# A nanobody against a HEPN domain-containing protein

The target was a HEPN domain-containing protein from Bacteroidales.

Target sequence: MRQENGSVRKLRELLDDKIAAVESVMRKGLESASTDYCRFFEWKAAYLYKGELLRGHYRLLRNKVGRTDDVEDLKRYFGDIARYHKERLASGRPAGSGAHPMADTCHALSLECSRQVLKDCLEFSRLLSIGQPEQDVKEENGQPVKHRTNGLKR

Starting nanobody, numbered sequentially along the chain: QVQLVESGGGLVQAGGSLRLSCAASGRTSIIRAMGWFRQAQGKEREFVATINFSDDITYYTNSVKGRFTISRDDATNTVYLQMNSLKPEDTAIYYCAAIGLDPNLNVDDESSYAYWGQGTQVTVSS

Predicted complex (target, then binder):
């Protein structure tokens, strides 16, 4: 059994919890689609669209966090992601007009996801900073690499 | 902001193998998926294979399944396409492509890919 950095392990657990929460909400929303499509479209479809986007972002982050215990690499990674979303939110770029009937709505929902991911990445960086060297807790073992996760999946 | 550089192309006899590499540089943290398209002379560019960085799931066009394998090395931001049992119809310019943090992505849809390499020629002689 390979030792994990305590802060990185906690972050993996947090991301697993966030993914599970999004998937649970999406599953419940999808159950309603077959019974009243108009109400589903009015009240559920938008948050399912956001859920799909957010799940994709969390899975990307989780994949990166699962591959390394290097705290400084992870902090740089989250900083880069946060900067991307901060820039996207600041651009003021109008929605893609006329691409399809839902283009403006989809764009607005994607910006909501950008706000959430930006907030999360800043929080993740803070969590990793709390685990920095001056902190001496039970699991202060910042060891070299755990086993590699095999990335070859269908 | 993201640069993709292909390598590993060349001339090979039918039944042979080649391994293509695509090294990503620049702001590589924003890449969600990387893959390969190919364009034979006189034809439209077509999807070959992609790996999704969020779950490591791989996707292949039907004509290459079982013969081609896509893989990645996260440490070097490099994606590989191992091409086995090559056929003359695999002859094409192979382009590396990457999907950024764009919210609407379909891995087999060329329009989802924001970053493209210059291409590398693969020629399979019979």
């Amino acid at each position: 059994m390979r030792q994990e950095n305590g802060s990185v392990r906690k972050l993996r657990e947090l991301l697993d919890d966030k993914i599970a929460a999004v998937e649970s909400v999406m599953r419940k929303g999808l159950e309603s689609a077959s019974t009243d499509y108009c109400r589903f479209f009015e009240w559920k479809a938008a948050y399912l669209y956001k859920g799909e986007l957010l799940r994709g972002h969390y899975r990307l982050l989780r994949n990166k966090v699962g591959r390394t215990d290097d705290v400084e690499d992870l902090k740089r990674y989250f900083g880069d992601i946060a900067r991307y979303h901060k820039e996207r939110l600041a651009s003021g770029r109008p929605a893609g007009s006329g691409a399809h009937p839902m283009a403006d709505t989809c764009h607005a929902l994607s910006l909501e996801c950008s706000r959430q991911v930006l907030k999360d990445c800043l929080e993740f960086s803070r969590l990793l900073s709390i685990g920095q060297p001056e902190q001496d807790v039970k699991e202060e073992n910042g060891q070299p690499v755990k086993h590699r996760t095999n990335g070859l999946k269908r | 902001q993201v640069q993709l550089v292909e390598s590993g192309g060349g001339l090979v006899q039918a039944g042979g193998s080649l391994r293509l590499s695509c090294a990503a540089s620049g702001r590589t943290s924003i890449i969600r998926a990387m893959g390969w398209f190919r364009q034979a002379q006189g034809k439209e560019r077509e999807f070959v294979a992609t790996i999704n960085f969020s779950d490591d799931i791989t996707y292949y066009t039907n004509s290459v399944k079982g013969r081609f394998t896509i893989s990645r090395d996260d440490a070097t931001n490099t994606v590989y396409l191992q091409m086995n049992s090559l056929k003359p119809e695999d002859t094409a310019i192979y382009y590396c492509a990457a999907i950024g943090l764009d919210p609407n992505l379909n891995v087999d849809d060329e329009s989802s890919y924001a970053y493209w390499g210059q291409g590398t020629q693969v020629t399979v002689s019979s």

All structures and binding outcomes described here were computed, and none was measured.

## Binder positions 106 and 32

The variant with proline in place of Asn106, set against the starting design, was predicted to be an equivalent binder. Neither side chain at this CDR3 position made steady contact with the target. Elsewhere, binder Asp102 gained a salt bridge to target Arg88 while binder Asp56 lost one to target Arg67. The starting design remained the running best.

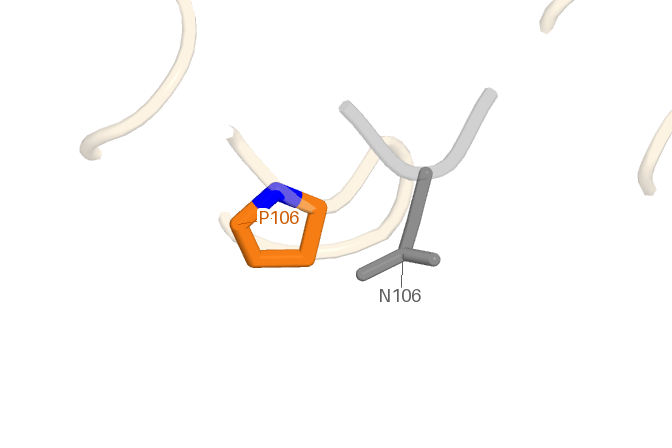
Proline in place of Asn106, with the old side chain gray and the new one orange; target residues, blue in the close-ups, lie too far away to appear here. These views use one predicted model apiece and draw its polar contacts as dashes; the text goes by what most predictions agree on, which may be fewer bonds.

The predicted outcome of leucine in place of Arg32, in CDR1, was a gain in binding. Arginine had only grazed target Gly56, His57 and Leu60, and leucine still just brushed Gly56 and Leu60. An uncharged side chain may have suited this partly nonpolar helix surface better. The gain could also have arisen nearby, since binder Arg27 formed a salt bridge with target Asp80 and binder Phe53 made a backbone hydrogen bond to target Asn63. Leu32 was carried forward.

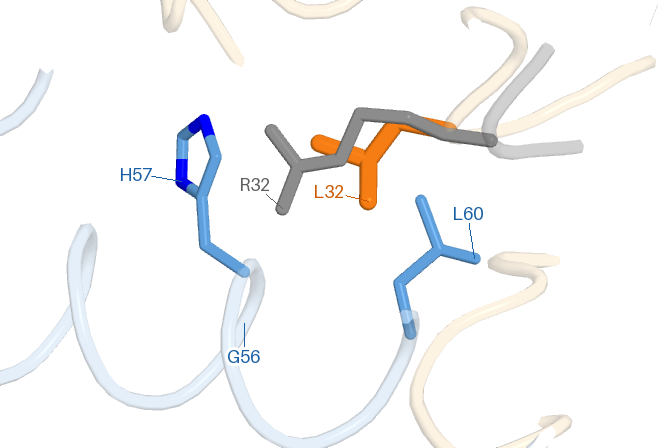
Leucine in place of Arg32, beside target Gly56, His57 and Leu60.

## CDR2 and the helix bearing target Arg59

With glutamine in place of Asp55, the nanobody was predicted to associate far less readily than the running best. Aspartate had formed a salt bridge with target Arg59, whereas the variant could not be placed on the target with confidence. Glutamine is longer and neutral, so the lost charge pairing may have contributed. Asp55 was retained.

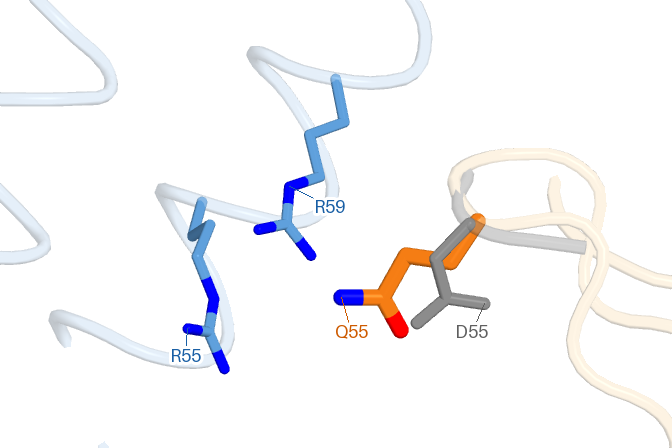
Glutamine in place of Asp55, near target Arg55 and Arg59.

Modelled binding with asparagine in place of Ser54 was much weaker. Serine had rested against target Gly56 and made a backbone hydrogen bond to target Asn63, but the variant had no reliable bound structure. Glycine lets a partner come very close to a helix, and the larger asparagine probably lacked room there. The replacement was dropped.

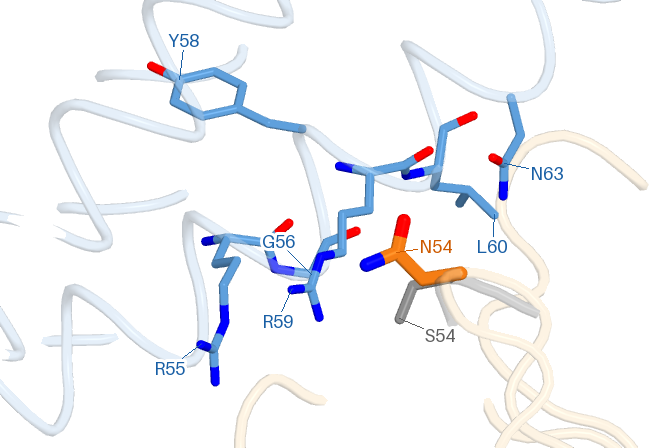
Asparagine in place of Ser54, laid onto the earlier design's pose, near target Gly56, Arg59, Leu60 and Asn63.

The variant with aspartate in place of Ser54, set against the running best, was predicted to be a far weaker binder. Again no dependable pose emerged, although target Arg59 offered a positive charge nearby. The similar results for a neutral and an acidic side chain of like size pointed to bulk as the likelier difficulty. Ser54 stayed.

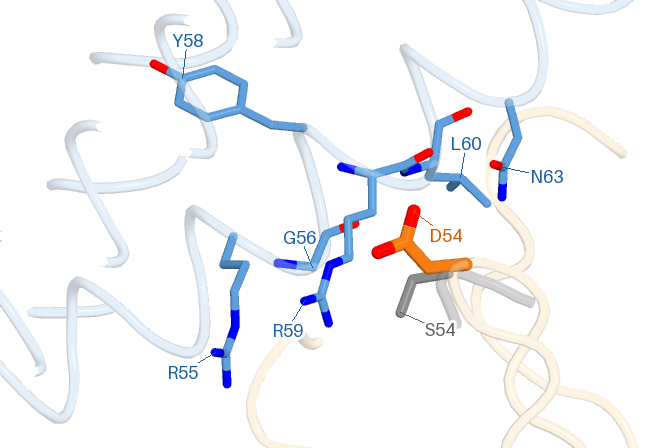
Aspartate in place of Ser54, laid onto the earlier design's pose, near target Gly56, Arg59, Leu60 and Asn63.

## The surfaces around target Tyr84 and Leu60

The computed outcome of aspartate in place of Leu101, in CDR3, was a large loss of binding. Leucine had lain against target Ile81 and Tyr84, and with aspartate the binding mode became uncertain. A carboxylate gives up favorable contact with water on entering such a hydrophobic patch, which plausibly explained the loss. Leu101 was kept.

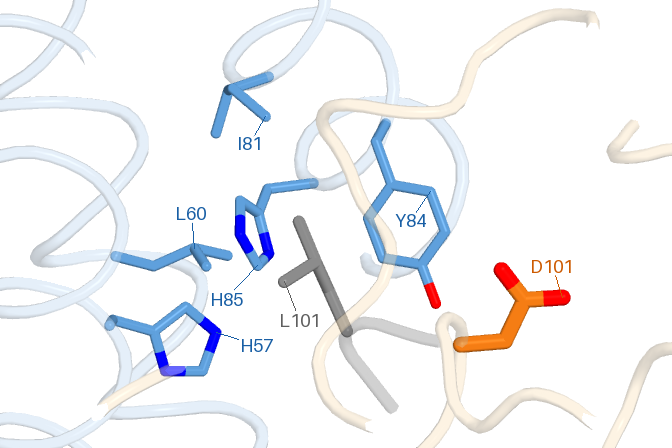
Aspartate in place of Leu101, laid onto the earlier design's pose, near target Ile81, Tyr84 and His85.

With glycine in place of Leu32 and serine in place of Ile57, the nanobody was expected to associate more readily than the running best. Glycine scarcely reached target Leu60, and binder position 57 had no lasting contact before or after. However, binder Ser54 now met target Leu60, and binder Leu101 gained a backbone hydrogen bond to target Tyr84. The loops may have settled more closely, though neither replacement could be credited alone. Both were carried forward.

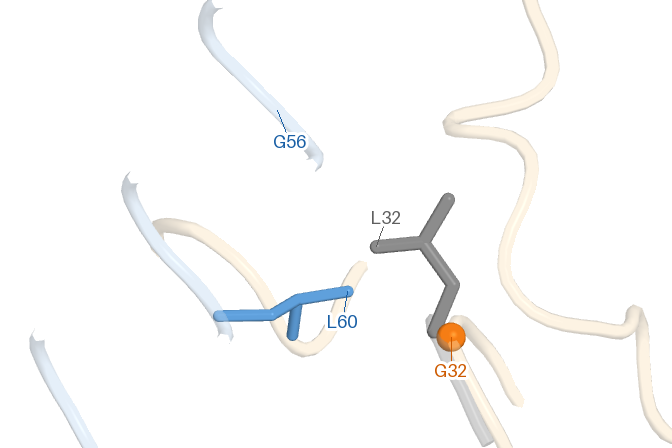
Glycine in place of Leu32, beside target Gly56 and Leu60.

Predicted binding with glutamate in place of Gly100 and arginine in place of Tyr115 was about the same. Glutamate leaned on target Tyr84, which glycine had hardly reached, while binder position 115 stayed clear of the target. The added contact brought no net benefit in this pairing, and the running best was unchanged.

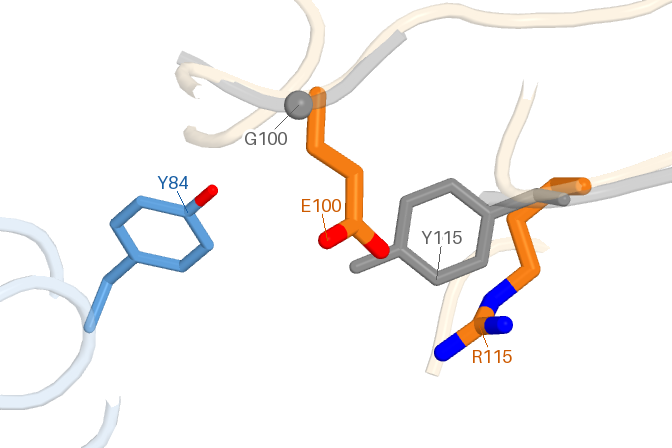
Glutamate in place of Gly100 and arginine in place of Tyr115, with target Tyr84.

The variant with tyrosine in place of Gly32, set against the running best, was predicted to be a stronger binder. Where glycine had only skimmed target Leu60, tyrosine packed against both Gly56 and Leu60, and binder Leu105 came to rest on target Leu53. A flat ring can cover the helix surface that a glycine leaves exposed, and tyrosine seemed to fit there as arginine and leucine had not. This variant became the running best.

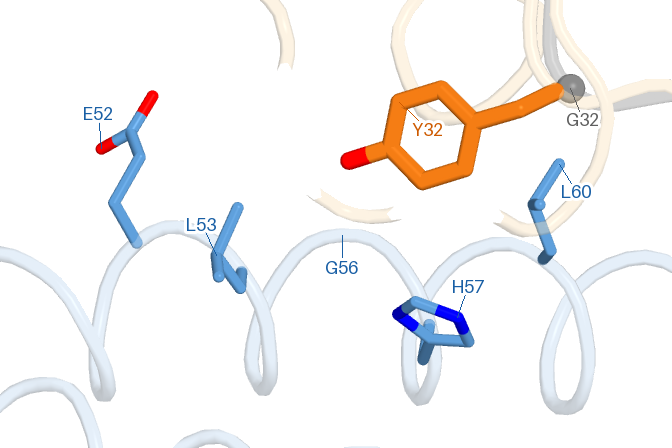
Tyrosine in place of Gly32, near target Leu53, Gly56, His57 and Leu60.

## CDR3 and the charged contacts across the site

The modelled outcome of alanine in place of Gly100 and phenylalanine in place of Asp102 was a large loss of binding. Alanine, like glycine, made only glancing contact with target Tyr84. Phenylalanine spread over a broad surface including target Leu53, His57, His85 and Val117, but aspartate's salt bridge to target Arg88 was gone. Binder Arg27 also lost its packing and hydrogen bond with target Asp80. The new packing apparently did not repay these losses, although the two replacements could not be separated. Neither was kept.

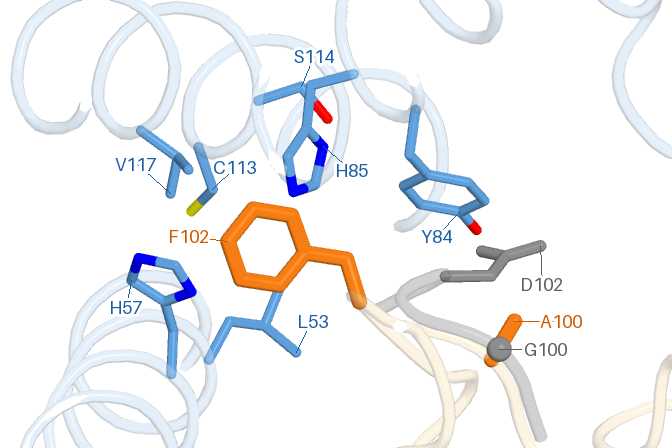
Phenylalanine in place of Asp102 and alanine in place of Gly100, near target Leu53, His57, Tyr84, His85 and Val117.

With arginine in place of Pro103 and phenylalanine in place of Asn106, the nanobody was predicted to associate less readily than the running best. Proline had sat against target His57 and asparagine had brushed target His100, whereas neither new side chain found a stable partner. Binder Tyr32 also slipped off target Leu60. Proline's rigid ring may have helped shape CDR3, but its role was not tested alone. The pair was set aside.

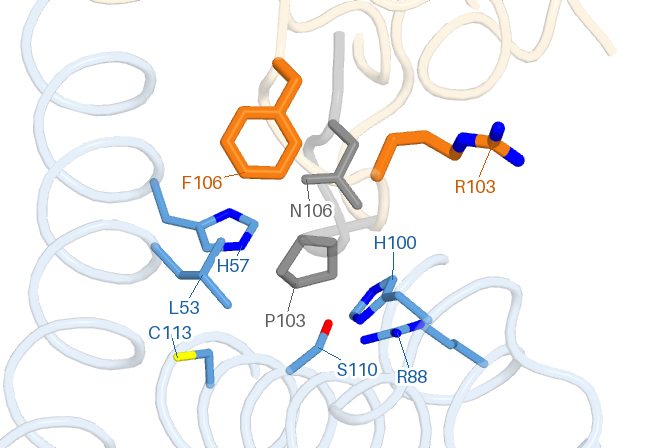
Arginine in place of Pro103 and phenylalanine in place of Asn106, near target Leu53, His57, Arg88 and His100.

Computed binding with isoleucine in place of Arg27 and glycine in place of Tyr32 was weaker. Arginine had lain on target Tyr84, bridged to target Asp80 and Glu87, and hydrogen-bonded to the Asp80 backbone. Isoleucine kept only packing against Asp80. Glycine gave up the tyrosine's contacts, and binder Leu105 left target Leu53. Because undoing the earlier gain at position 32 could itself explain a loss, the cost of removing arginine remained unclear. Both original residues stayed.

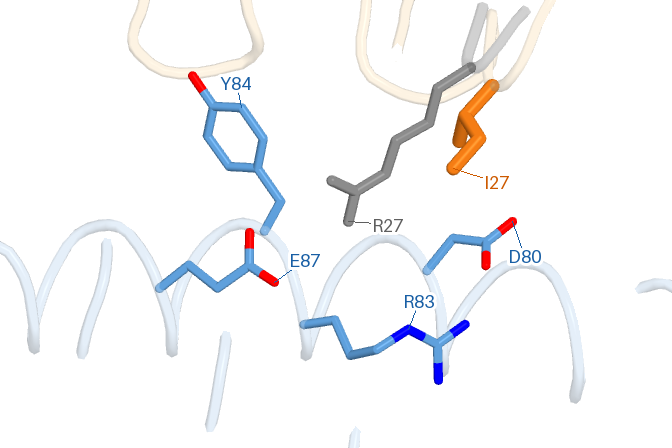
Isoleucine in place of Arg27, near target Asp80, Arg83, Tyr84 and Glu87.

The variant with tryptophan in place of Asp55 and phenylalanine in place of Leu105, set against the running best, was predicted to be a weaker binder. Tryptophan traded the salt bridge for packing on target Arg55, Gly56 and Arg59, while phenylalanine reached beyond target Leu53 to Tyr49 and Glu52. Unlike the earlier glutamine variant, this one held a pose without the salt bridge, perhaps because the indole partly compensated by lying against the arginines. It was not carried forward.

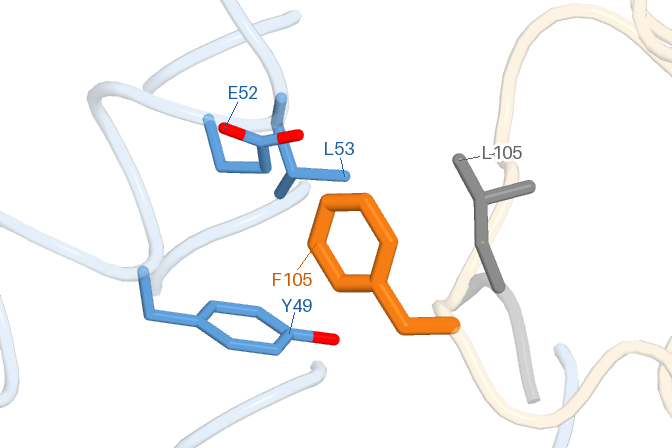
Phenylalanine in place of Leu105, near target Tyr49, Glu52 and Leu53.

The predicted outcome of phenylalanine in place of Leu101 was a severe loss of binding. Leucine had fitted against target Ile81 and Tyr84, with a backbone hydrogen bond to the latter, and the variant gave no trustworthy pose. Taken with the aspartate result, this suggested that the site required leucine's size and shape as well as its nonpolar character. Leucine remained.

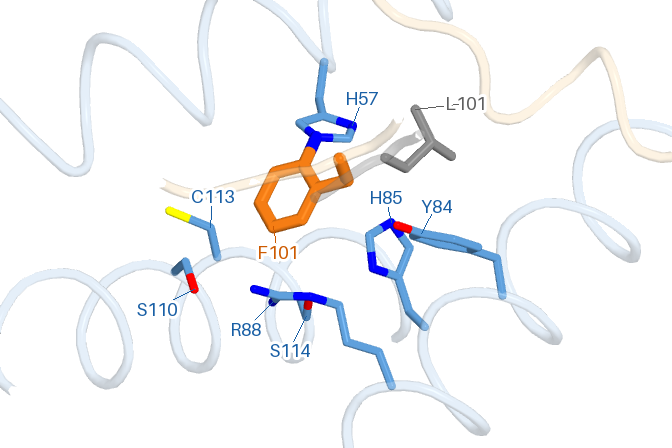
Phenylalanine in place of Leu101, near target His57, Tyr84, His85 and Arg88.

With tyrosine in place of Asp102 and phenylalanine in place of Asn106, the nanobody was expected to associate far less readily than the running best. Tyrosine packed on target His85, Arg88 and Ser110 but could not form aspartate's salt bridge, and phenylalanine made no steady contact. Both aromatic replacements at binder position 102 had thus accompanied large predicted losses with different partners, implicating the removal of Asp102 without isolating it. The running best stood.

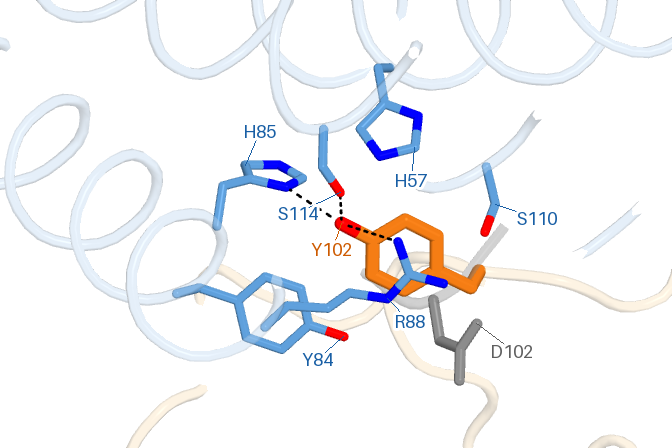
Tyrosine in place of Asp102, near target His85, Arg88 and Ser110.

Modelled binding with phenylalanine in place of Leu105 alone was weaker. The ring lost leucine's contact with target Leu53 and merely grazed target Tyr49, suggesting a poorer fit. This replacement might therefore have accounted for the earlier loss when it was paired with Trp55. It was discarded.

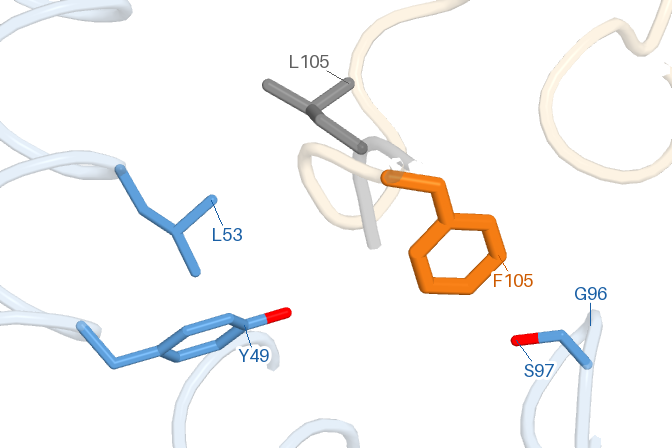
Phenylalanine in place of Leu105, near target Tyr49 and Leu53.

## What the target asked of a binder

The best design overall carried tyrosine in place of Arg32 and serine in place of Ile57. It had a confidently modelled interface and was predicted to bind far better than the starting nanobody.

Final sequence: QVQLVESGGGLVQAGGSLRLSCAASGRTSIIYAMGWFRQAQGKEREFVATINFSDDSTYYTNSVKGRFTISRDDATNTVYLQMNSLKPEDTAIYYCAAIGLDPNLNVDDESSYAYWGQGTQVTVSS

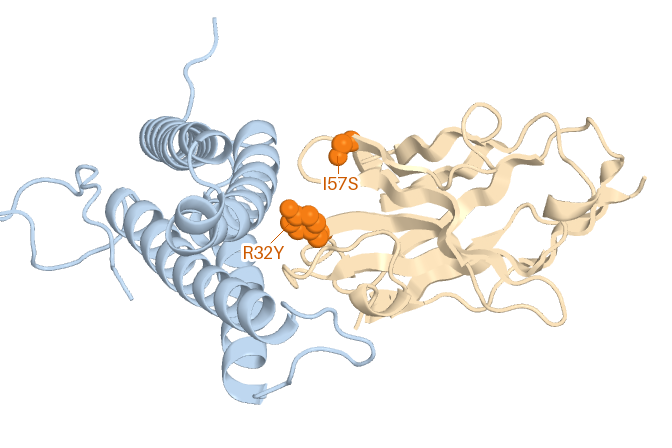
The final complex, with the target pale blue, the binder pale orange and the changed side chains, Tyr32 and Ser57, as orange spheres.

The predictions favored closely fitted side chains on the target's helices: tyrosine at binder position 32 over target Gly56 and Leu60, a small serine at 54 beside the same residues, leucine at 101 against target Ile81 and Tyr84, and leucine at 105 on target Leu53. Binder Pro103 rested on target His57, while binder Ser57 made no steady contact and had no demonstrated role of its own.

Around this packing, the favored design paired opposite charges: binder Asp55 with target Arg59, binder Asp102 with target Arg88, and binder Arg27 with target Asp80 and Glu87. Of these, only Asp55 was replaced on its own. The predictions argued against enlarging binder position 54, neutralizing 55 with glutamine, putting a charge at 101, or placing aromatic rings at 101, 105 and probably 102. A wider contact surface was not in itself enough to improve predicted binding.